A minibinder for a Paraburkholderia KilAC domain protein

An arginine on a loop just ahead of a helix was the most distinctive residue of this site, standing beside a stretch of largely hydrophobic surface. It belonged to the target, a phage antirepressor KilAC domain-containing protein from Paraburkholderia, and the sequence used may cover only one domain. All structures here were computer models, and every effect on binding was predicted from them rather than measured.

Target sequence: MRRSALFEWLQEAGWLHRVEGGGWRATRKAVDAEWAVQRGPVESSWPQITLAGVQEISRRFNVDDPDT

Starting minibinder, 88 residues: MKKEEFEKLIKEIEEELKKFGSESGRKLRDAFKEFAEAAERDPSGEISLDPLEDFLEELLKVKNEDGDAKRIAKILKLFVRLLKRFYS

Co-folded model of the target and the binder:
């Protein structure tokens, strides 16, 4: 799948979950934190990462490696 | 417009990306180039999310394969600064 590394990271972080048919949805946790949004009409929606989400990914990378 | 700061950040990211010599590093550099070109074409500041997510995908592939965690973290921090300039 295209973007498999990104989506697996997001799933392990609790930001996405899989749905029937092999698609992805943003979790309530990620939507409430504004790290992801679910876009489009209900029957064909898709998750999209936000700027705040990218910033949080960066923060987590730097916590795991506190030295720059 | 602070085009100077935007271009400086692009150049800094490109310099860090040059230090990956693998095939996944090449794909990461190409993905960043596509993002930068899309950003430069849109003076209103709106960016397609496809190049952004493609860049993150390739960054994570390099992280998983080559593992220079400090360089990856630095690149992502610079990328966030770049995005903030674009969306501010």

The binder met the target with its third and fourth helices. On helix 3, Asp50, Glu53, Asp54 and Glu57 faced the target's Arg2, Arg3 and the helix beginning at Ser4. Binder Leu60 and the nonpolar face of helix 4 covered a patch that included the target's Trp9, Leu51, Val54 and Phe61. Each mutant was made by swapping binder residues in the running best, initially the starting design.

Mutant 1. E53M and D54N removed two acids from helix 3. Glu53 had lain against target Arg3, Leu6 and Ile49, with a salt bridge to Arg3 and a hydrogen bond to the Ile49 backbone, while Asp54 had paired with target Arg2 and Arg3. The variant was predicted to lose much affinity and was dropped. Met53 touched target Leu6, Phe7 and Ile49, and Asn54 had no steady partner. Nonpolar contact apparently could not replace the lost polar bonds.

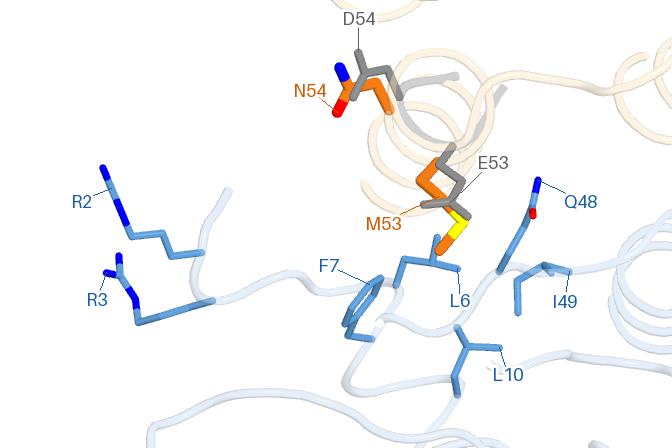
E53M and D54N, with old side chains in gray, new ones in orange, and target residues including Arg2, Arg3, Leu6 and Ile49 in blue. These views use one predicted model apiece and draw its polar contacts as dashes; the text goes by what most predictions agree on, which may be fewer bonds.

Mutant 2. L56I changed a helix 3 leucine that touched target Leu6, and K77Q a helix 4 lysine that grazed target Ser58 and Asn62. Computed against the running best, the outcome was strongly negative for binding, and neither swap was kept. Ile56 reached target Val54 as well as Leu6, and Gln77 stayed peripheral. However, binder Glu53 and Ala73 lost their packing against target Ile49 and Phe61, respectively, perhaps because isoleucine's branch near the backbone disturbed the fit.

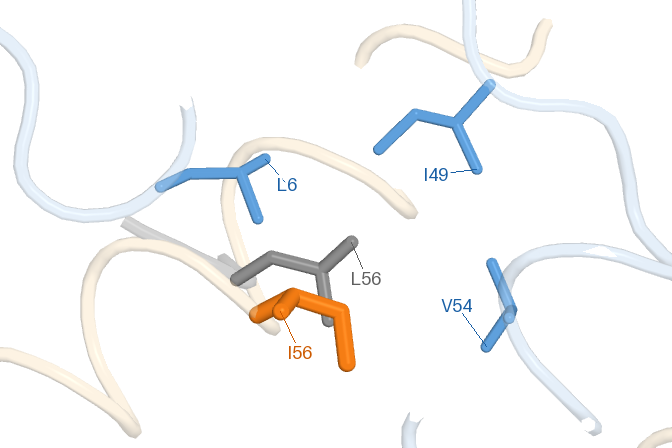
L56I with target Leu6, Ile49 and Val54.

Mutant 3. E53D shortened the acid linking target Arg3 and Ile49, and L83Q put an amide where a helix 4 leucine had met target Leu51 and Val54. Introduced into the binder, the pair severely compromised predicted affinity and was discarded. No reliable pose emerged. Shorter reach at position 53 or a polar group on hydrophobic surface could each have been responsible.

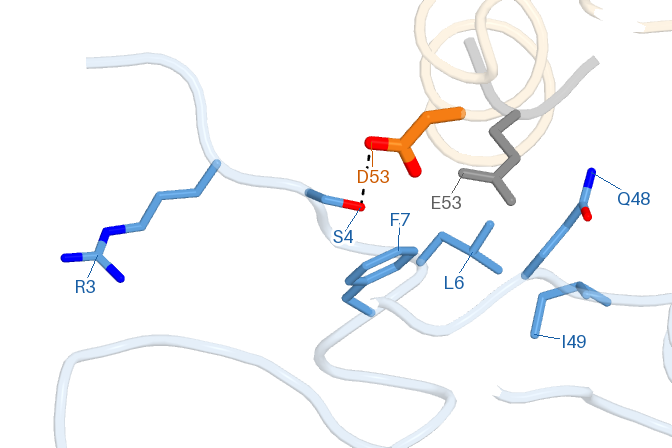
E53D with target residues including Arg3, Leu6 and Ile49.

Mutant 4. L49M and D50E lay early in helix 3, where Leu49 had rested on target Gln48, and Asp50 had held target Arg3 through a salt bridge and a backbone hydrogen bond. The predicted outcome was a gain in binding, and this became the running best. Met49 extended across target Gln48, Ile49 and Thr50, while Glu50 kept the backbone bond and moved its salt bridge to target Arg2. Binder Leu56 eased away from target Leu6. Longer reach may have helped at either swapped position.

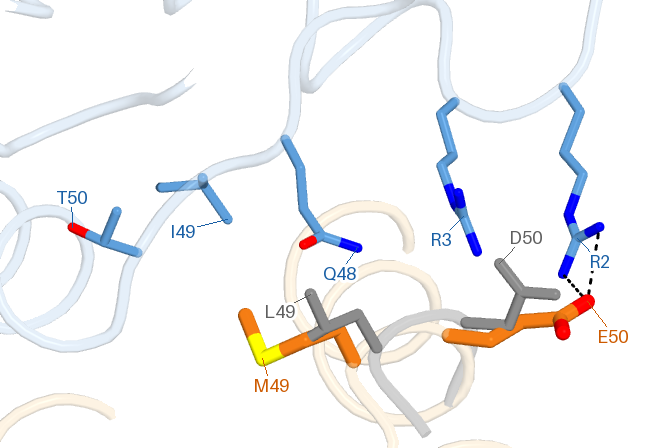
L49M and D50E with target Arg2, Arg3, Gln48, Ile49 and Thr50.

Mutant 5. K61H on helix 3 and K84Q on helix 4 replaced lysines that only brushed target Ala5 and Gln55, respectively. The swaps compromised modelled affinity and were left behind. His61 remained marginal, Gln84 had no steady contact, and binder Leu56 regained target Leu6. These small changes did not explain the loss.

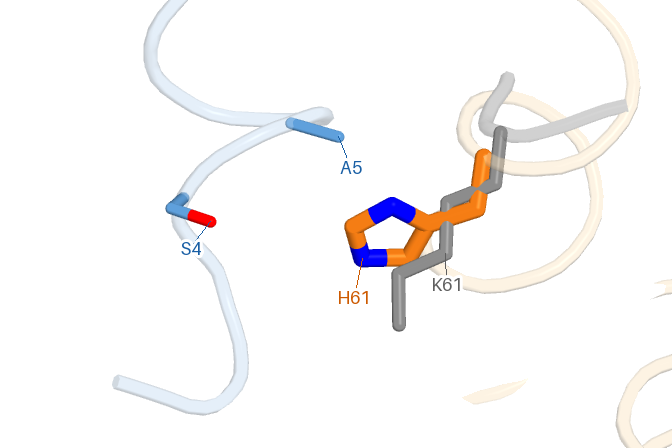
K61H with target Ser4 and Ala5.

Mutant 6. L60F enlarged a leucine seated among target Ala5, Leu6, Trp9 and Phe61, while L76N replaced one lying against target Ile57, Ser58 and Phe61. Our model estimated that the pair greatly diminished binding, so the running best stood. The binder could not be placed with confidence. The ring may have crowded its pocket, or asparagine may have been costly to bury, since an amide gives up hydrogen bonds when it leaves water.

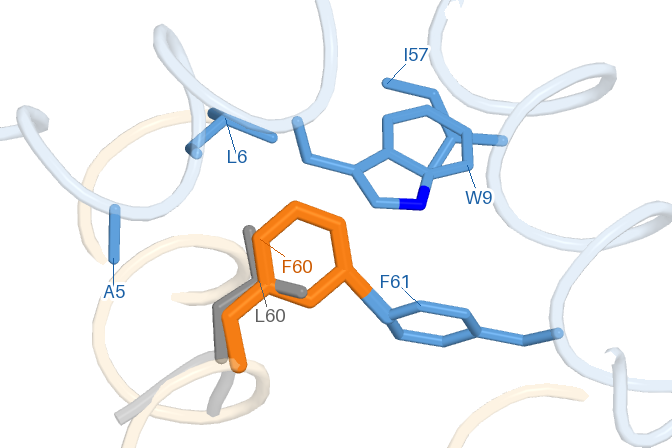
L60F with target Ala5, Leu6, Trp9, Ile57 and Phe61.

Mutant 7. E50W replaced the acid that engaged target Arg2 and Arg3, and A73S added a hydroxyl to a helix 4 alanine touching target Phe61. The variant was expected to lose affinity and was not kept. Ser73 hydrogen-bonded to target Asn62, but Trp50 found no stable partner, the pose shifted, and binder Glu53 lost its salt bridge to target Arg3. A looser hold on the arginines was a likely cause.

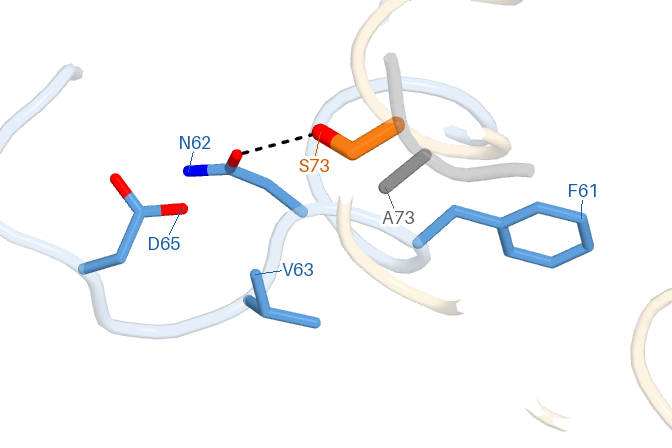
A73S with target Phe61, Asn62, Val63 and Asp65.

Mutant 8. D54E lengthened an acid paired with target Arg3, and L56Y put a ring where leucine had lightly touched target Leu6, Ile49 and Val54. Against the running best, the computed outcome was sharply negative for binding, and both were dropped. There was no trustworthy pose to inspect. Tyrosine may have been too bulky, although the longer acid could not be ruled out.

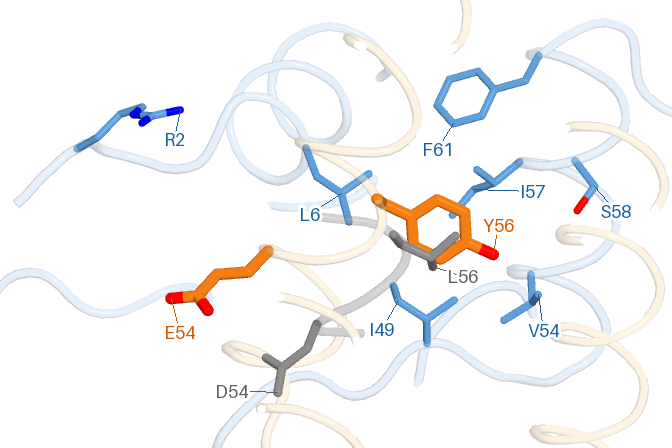
L56Y and D54E with target residues including Arg2, Leu6, Ile49 and Val54.

Mutant 9. E50G removed the side chain paired with target Arg2. E57D shortened an acid that touched target Arg3 and Ala5 and hydrogen-bonded to the backbone of Ser4, Ala5 and Leu6. Introduced together, they improved predicted affinity and gave the new running best. Gly50 retained the backbone bond to target Arg3, while Asp57 kept the bonds to the target backbone and lay against Arg3 and Leu6. A helix's first turn exposes backbone NH groups that suit a carboxylate, and aspartate may have capped them more snugly, though glycine could also have contributed.

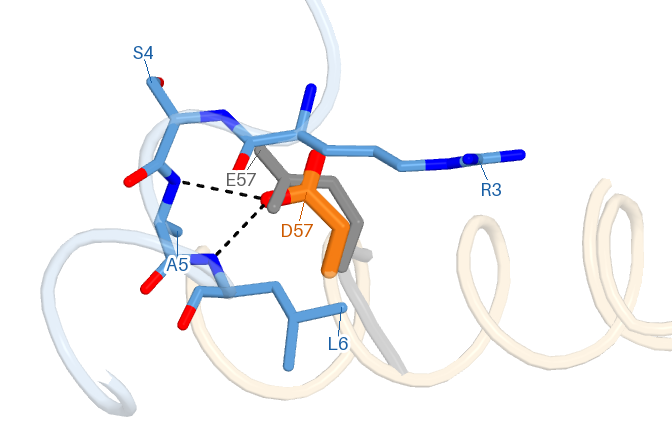
E57D with target Arg3, Ser4, Ala5 and Leu6.

Mutant 10. D54N neutralized the acid bridging target Arg2 and Arg3, and D57E restored the longer cap at target Ser4 to Leu6. The predicted outcome was no real change in binding, so the running best stayed. Asn54 hydrogen-bonded to target Arg3, and Glu57 maintained the cap. This suggested that either acid could serve at binder position 57, and that the charge at 54 was dispensable in this setting.

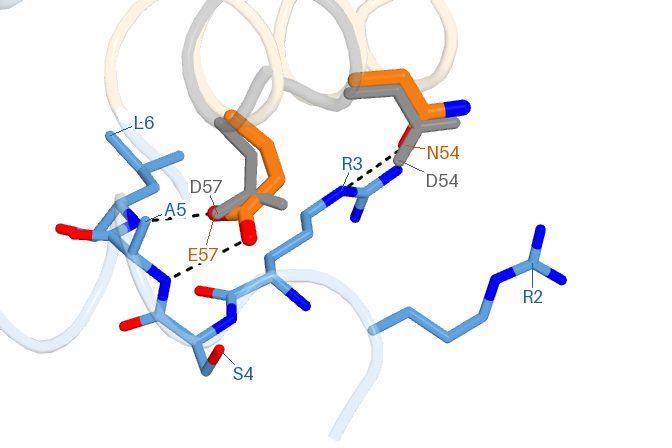
D57E and D54N with target Arg2, Arg3, Ser4, Ala5 and Leu6.

Mutant 11. D57L exchanged the acid capping the target helix for a hydrocarbon, and K63Y replaced a helix 3 lysine lying along target Phe61. The swaps heavily compromised predicted affinity and were rejected. No dependable pose was found. Leucine's side chain cannot accept hydrogen bonds, so loss of the cap was a plausible cause, with tyrosine's bulk another.

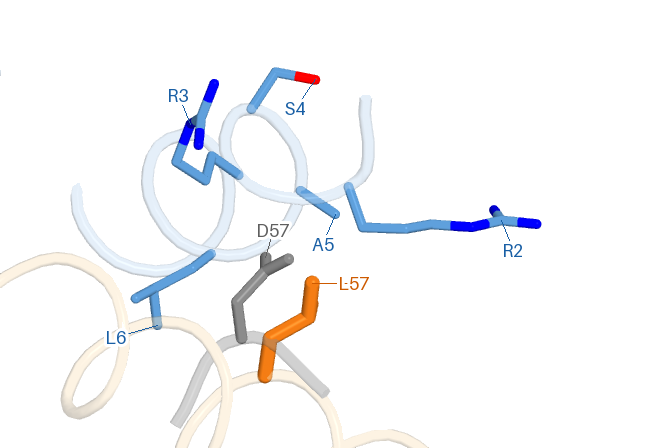
D57L with target Arg2, Arg3, Ser4, Ala5 and Leu6.

Mutant 12. D57V placed valine at the cap on target Ser4 to Leu6, and V80L enlarged a helix 4 residue touching target Val54 and Gln55. Our model estimated that binding fell steeply, and neither was carried forward. The pose was uncertain. Valine likewise offered the target's NH groups no partner, but any cost of that could not be separated from crowding by binder Leu80.

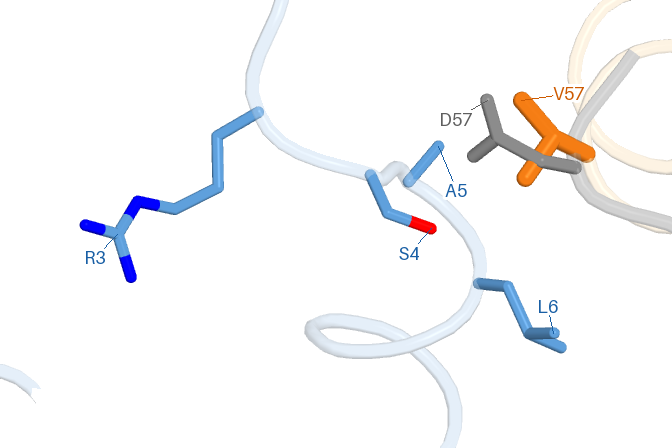
D57V with target Arg3, Ser4, Ala5 and Leu6.

Mutant 13. D57E lengthened the acid bonded to the target's first helical turn, and K63I replaced the lysine beside target Phe61. The variant was predicted to lose a great deal of affinity and was set aside. It yielded no convincing pose. Because glutamate had served at position 57 earlier, suspicion fell on isoleucine, whose branched shape may have been a poor substitute for lysine's long, flexible chain.

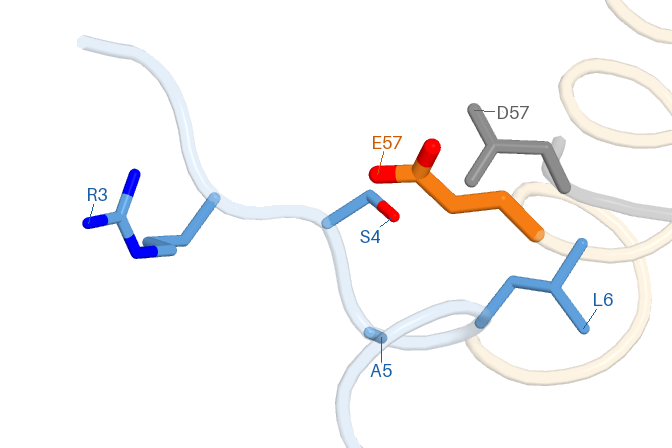
D57E with target Arg3, Ser4, Ala5 and Leu6.

Mutant 14. E53V and D57V removed the acids bonded to the target backbone at Ile49 and at Ser4 to Leu6, both of which also touched target Arg3. The computed outcome was very unfavorable for binding compared with the running best, which remained in place. The binder's position was unresolved, but valine could presumably reproduce neither the hydrogen bonds nor the salt bridge.

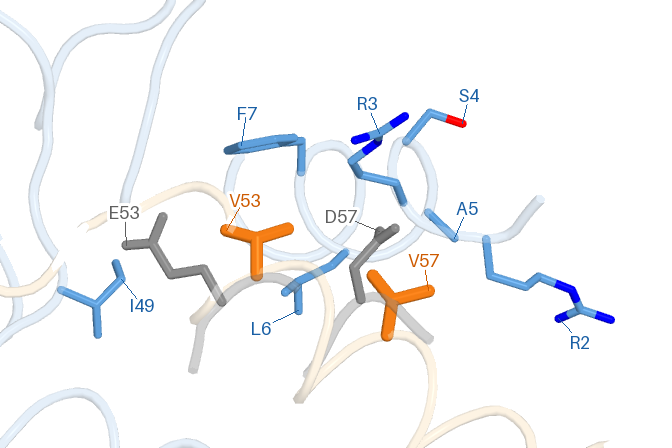
E53V and D57V with target residues including Arg3, Ser4, Leu6 and Ile49.

Mutant 15. L60M changed the leucine among target Ala5, Leu6, Trp9 and Phe61, and A69R extended a helix 4 alanine that just reached target Asp65. Introduced into the binder, they improved modelled affinity, and this became the running best. Met60 kept the same neighbors, while Arg69 settled against target Phe61. Flexible methionine may have fitted the pocket better, or arginine may have helped by covering more of the ring.

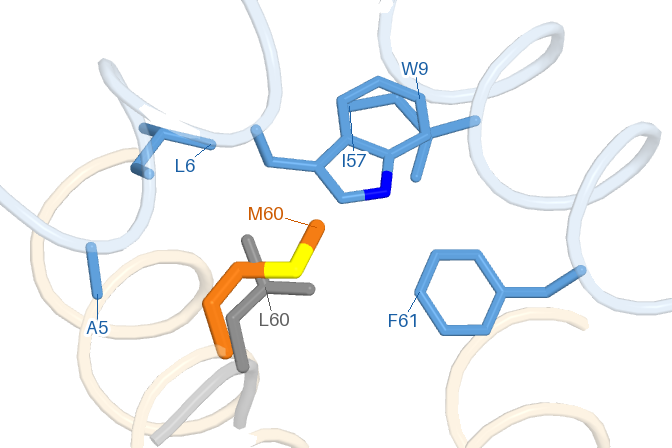
L60M with target Ala5, Leu6, Trp9, Ile57 and Phe61.

Mutant 16. E53M and D54N were tried on this newer background. Glu53 had bonded to target Arg3 and Ile49 while touching Leu6 and Gln48, and Asp54 had paired with target Arg2 and Arg3. The predicted outcome was a large loss of binding, and the pair was again dropped. Met53 met target Leu6, Phe7 and Ile49, Asn54 disengaged, and binder Gly50 lost its backbone bond to target Arg3. The design still seemed to depend on this polar network.

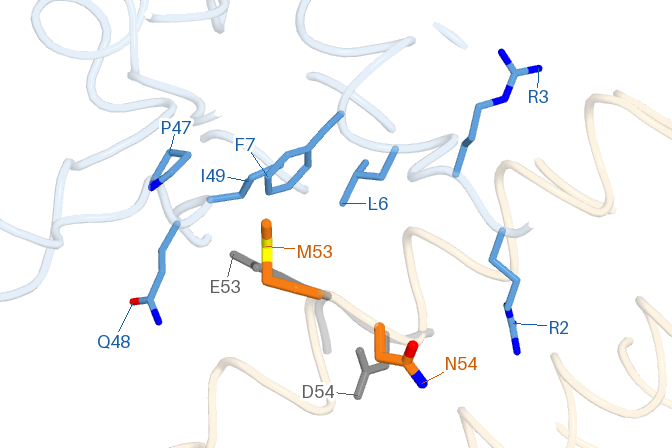
E53M and D54N with target residues including Arg2, Arg3, Phe7 and Ile49.

Mutant 17. K61E reversed a charge on helix 3 and N64K added one, at positions that had only skimmed target Ala5. The swaps reduced predicted affinity and were not retained. Glu61 moved against target Ala5, and Lys64 formed a salt bridge with target Glu8. Meanwhile binder Glu53 lost target Leu6, and binder Asp54 lost its bridge to target Arg2. Gains at the rim may have come at the expense of more useful contacts.

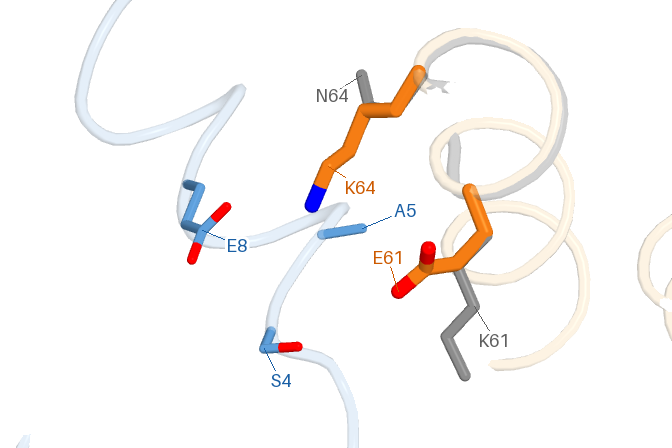
N64K and K61E with target Ser4, Ala5 and Glu8.

Mutant 18. E46Q altered a loop residue with no steady target partner, and E53M replaced the acid linking target Arg3 and Ile49. Our model estimated that the pair diminished binding, so it was discarded. Gln46 stayed unengaged, and Met53 again traded polar bonds for contact with target Leu6, Phe7 and Ile49, making it the likelier cause. The loss was milder than in mutant 16, suggesting that binder Asp54 mattered more once Glu53 was gone.

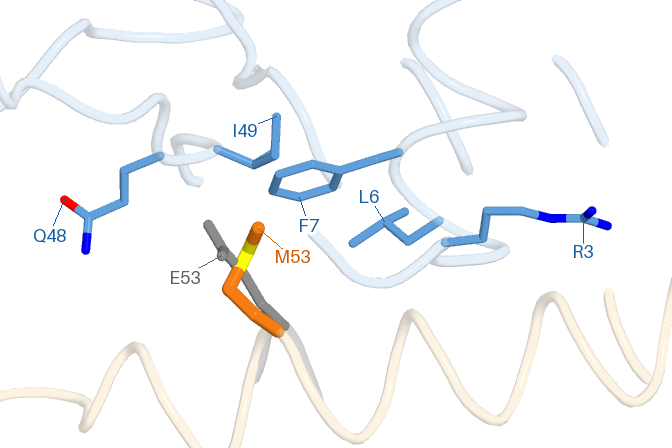
E53M with target Arg3, Leu6, Phe7, Gln48 and Ile49.

The best design overall was mutant 15, which was predicted to bind far better than the start and had a confidently modelled interface. Relative to the starting sequence, it carried L49M, D50G, E57D, L60M and A69R.

Final sequence: MKKEEFEKLIKEIEEELKKFGSESGRKLRDAFKEFAEAAERDPSGEISMGPLEDFLDELMKVKNEDGDRKRIAKILKLFVRLLKRFYS

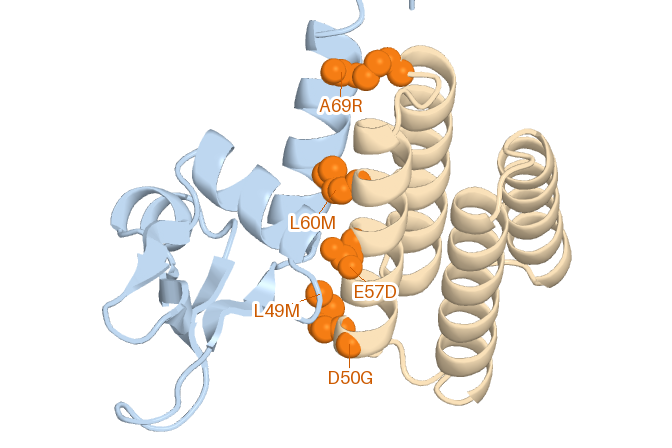
The whole final complex, with the target in pale blue, the binder in pale orange, and side chains that differ from the start as orange spheres.

On the polar side of the site, the predictions favored glutamate at binder position 53, linking target Arg3 to the Ile49 backbone, and an acid at 57 to cap the target helix. Binder Asp54 supported the hold on the arginines, while position 50 could bond through its backbone alone. Binder Met49 lay along the target strand at Gln48 and Ile49.

On the hydrophobic side, they favored methionine or leucine at binder position 60, with Lys63, Arg69, Ile72, Ala73 and Leu76 gathered around target Phe61. Binder Leu56, Phe79, Val80, Leu83 and Tyr87 covered the surface around target Leu6, Leu51 and Val54. Since swaps came in pairs, these individual preferences remained inferences. The predictions disfavored designs with nonpolar residues at binder positions 53 or 57, amides at 76 or 83, rings at 50 or 60, or isoleucine or tyrosine at 56 or 63.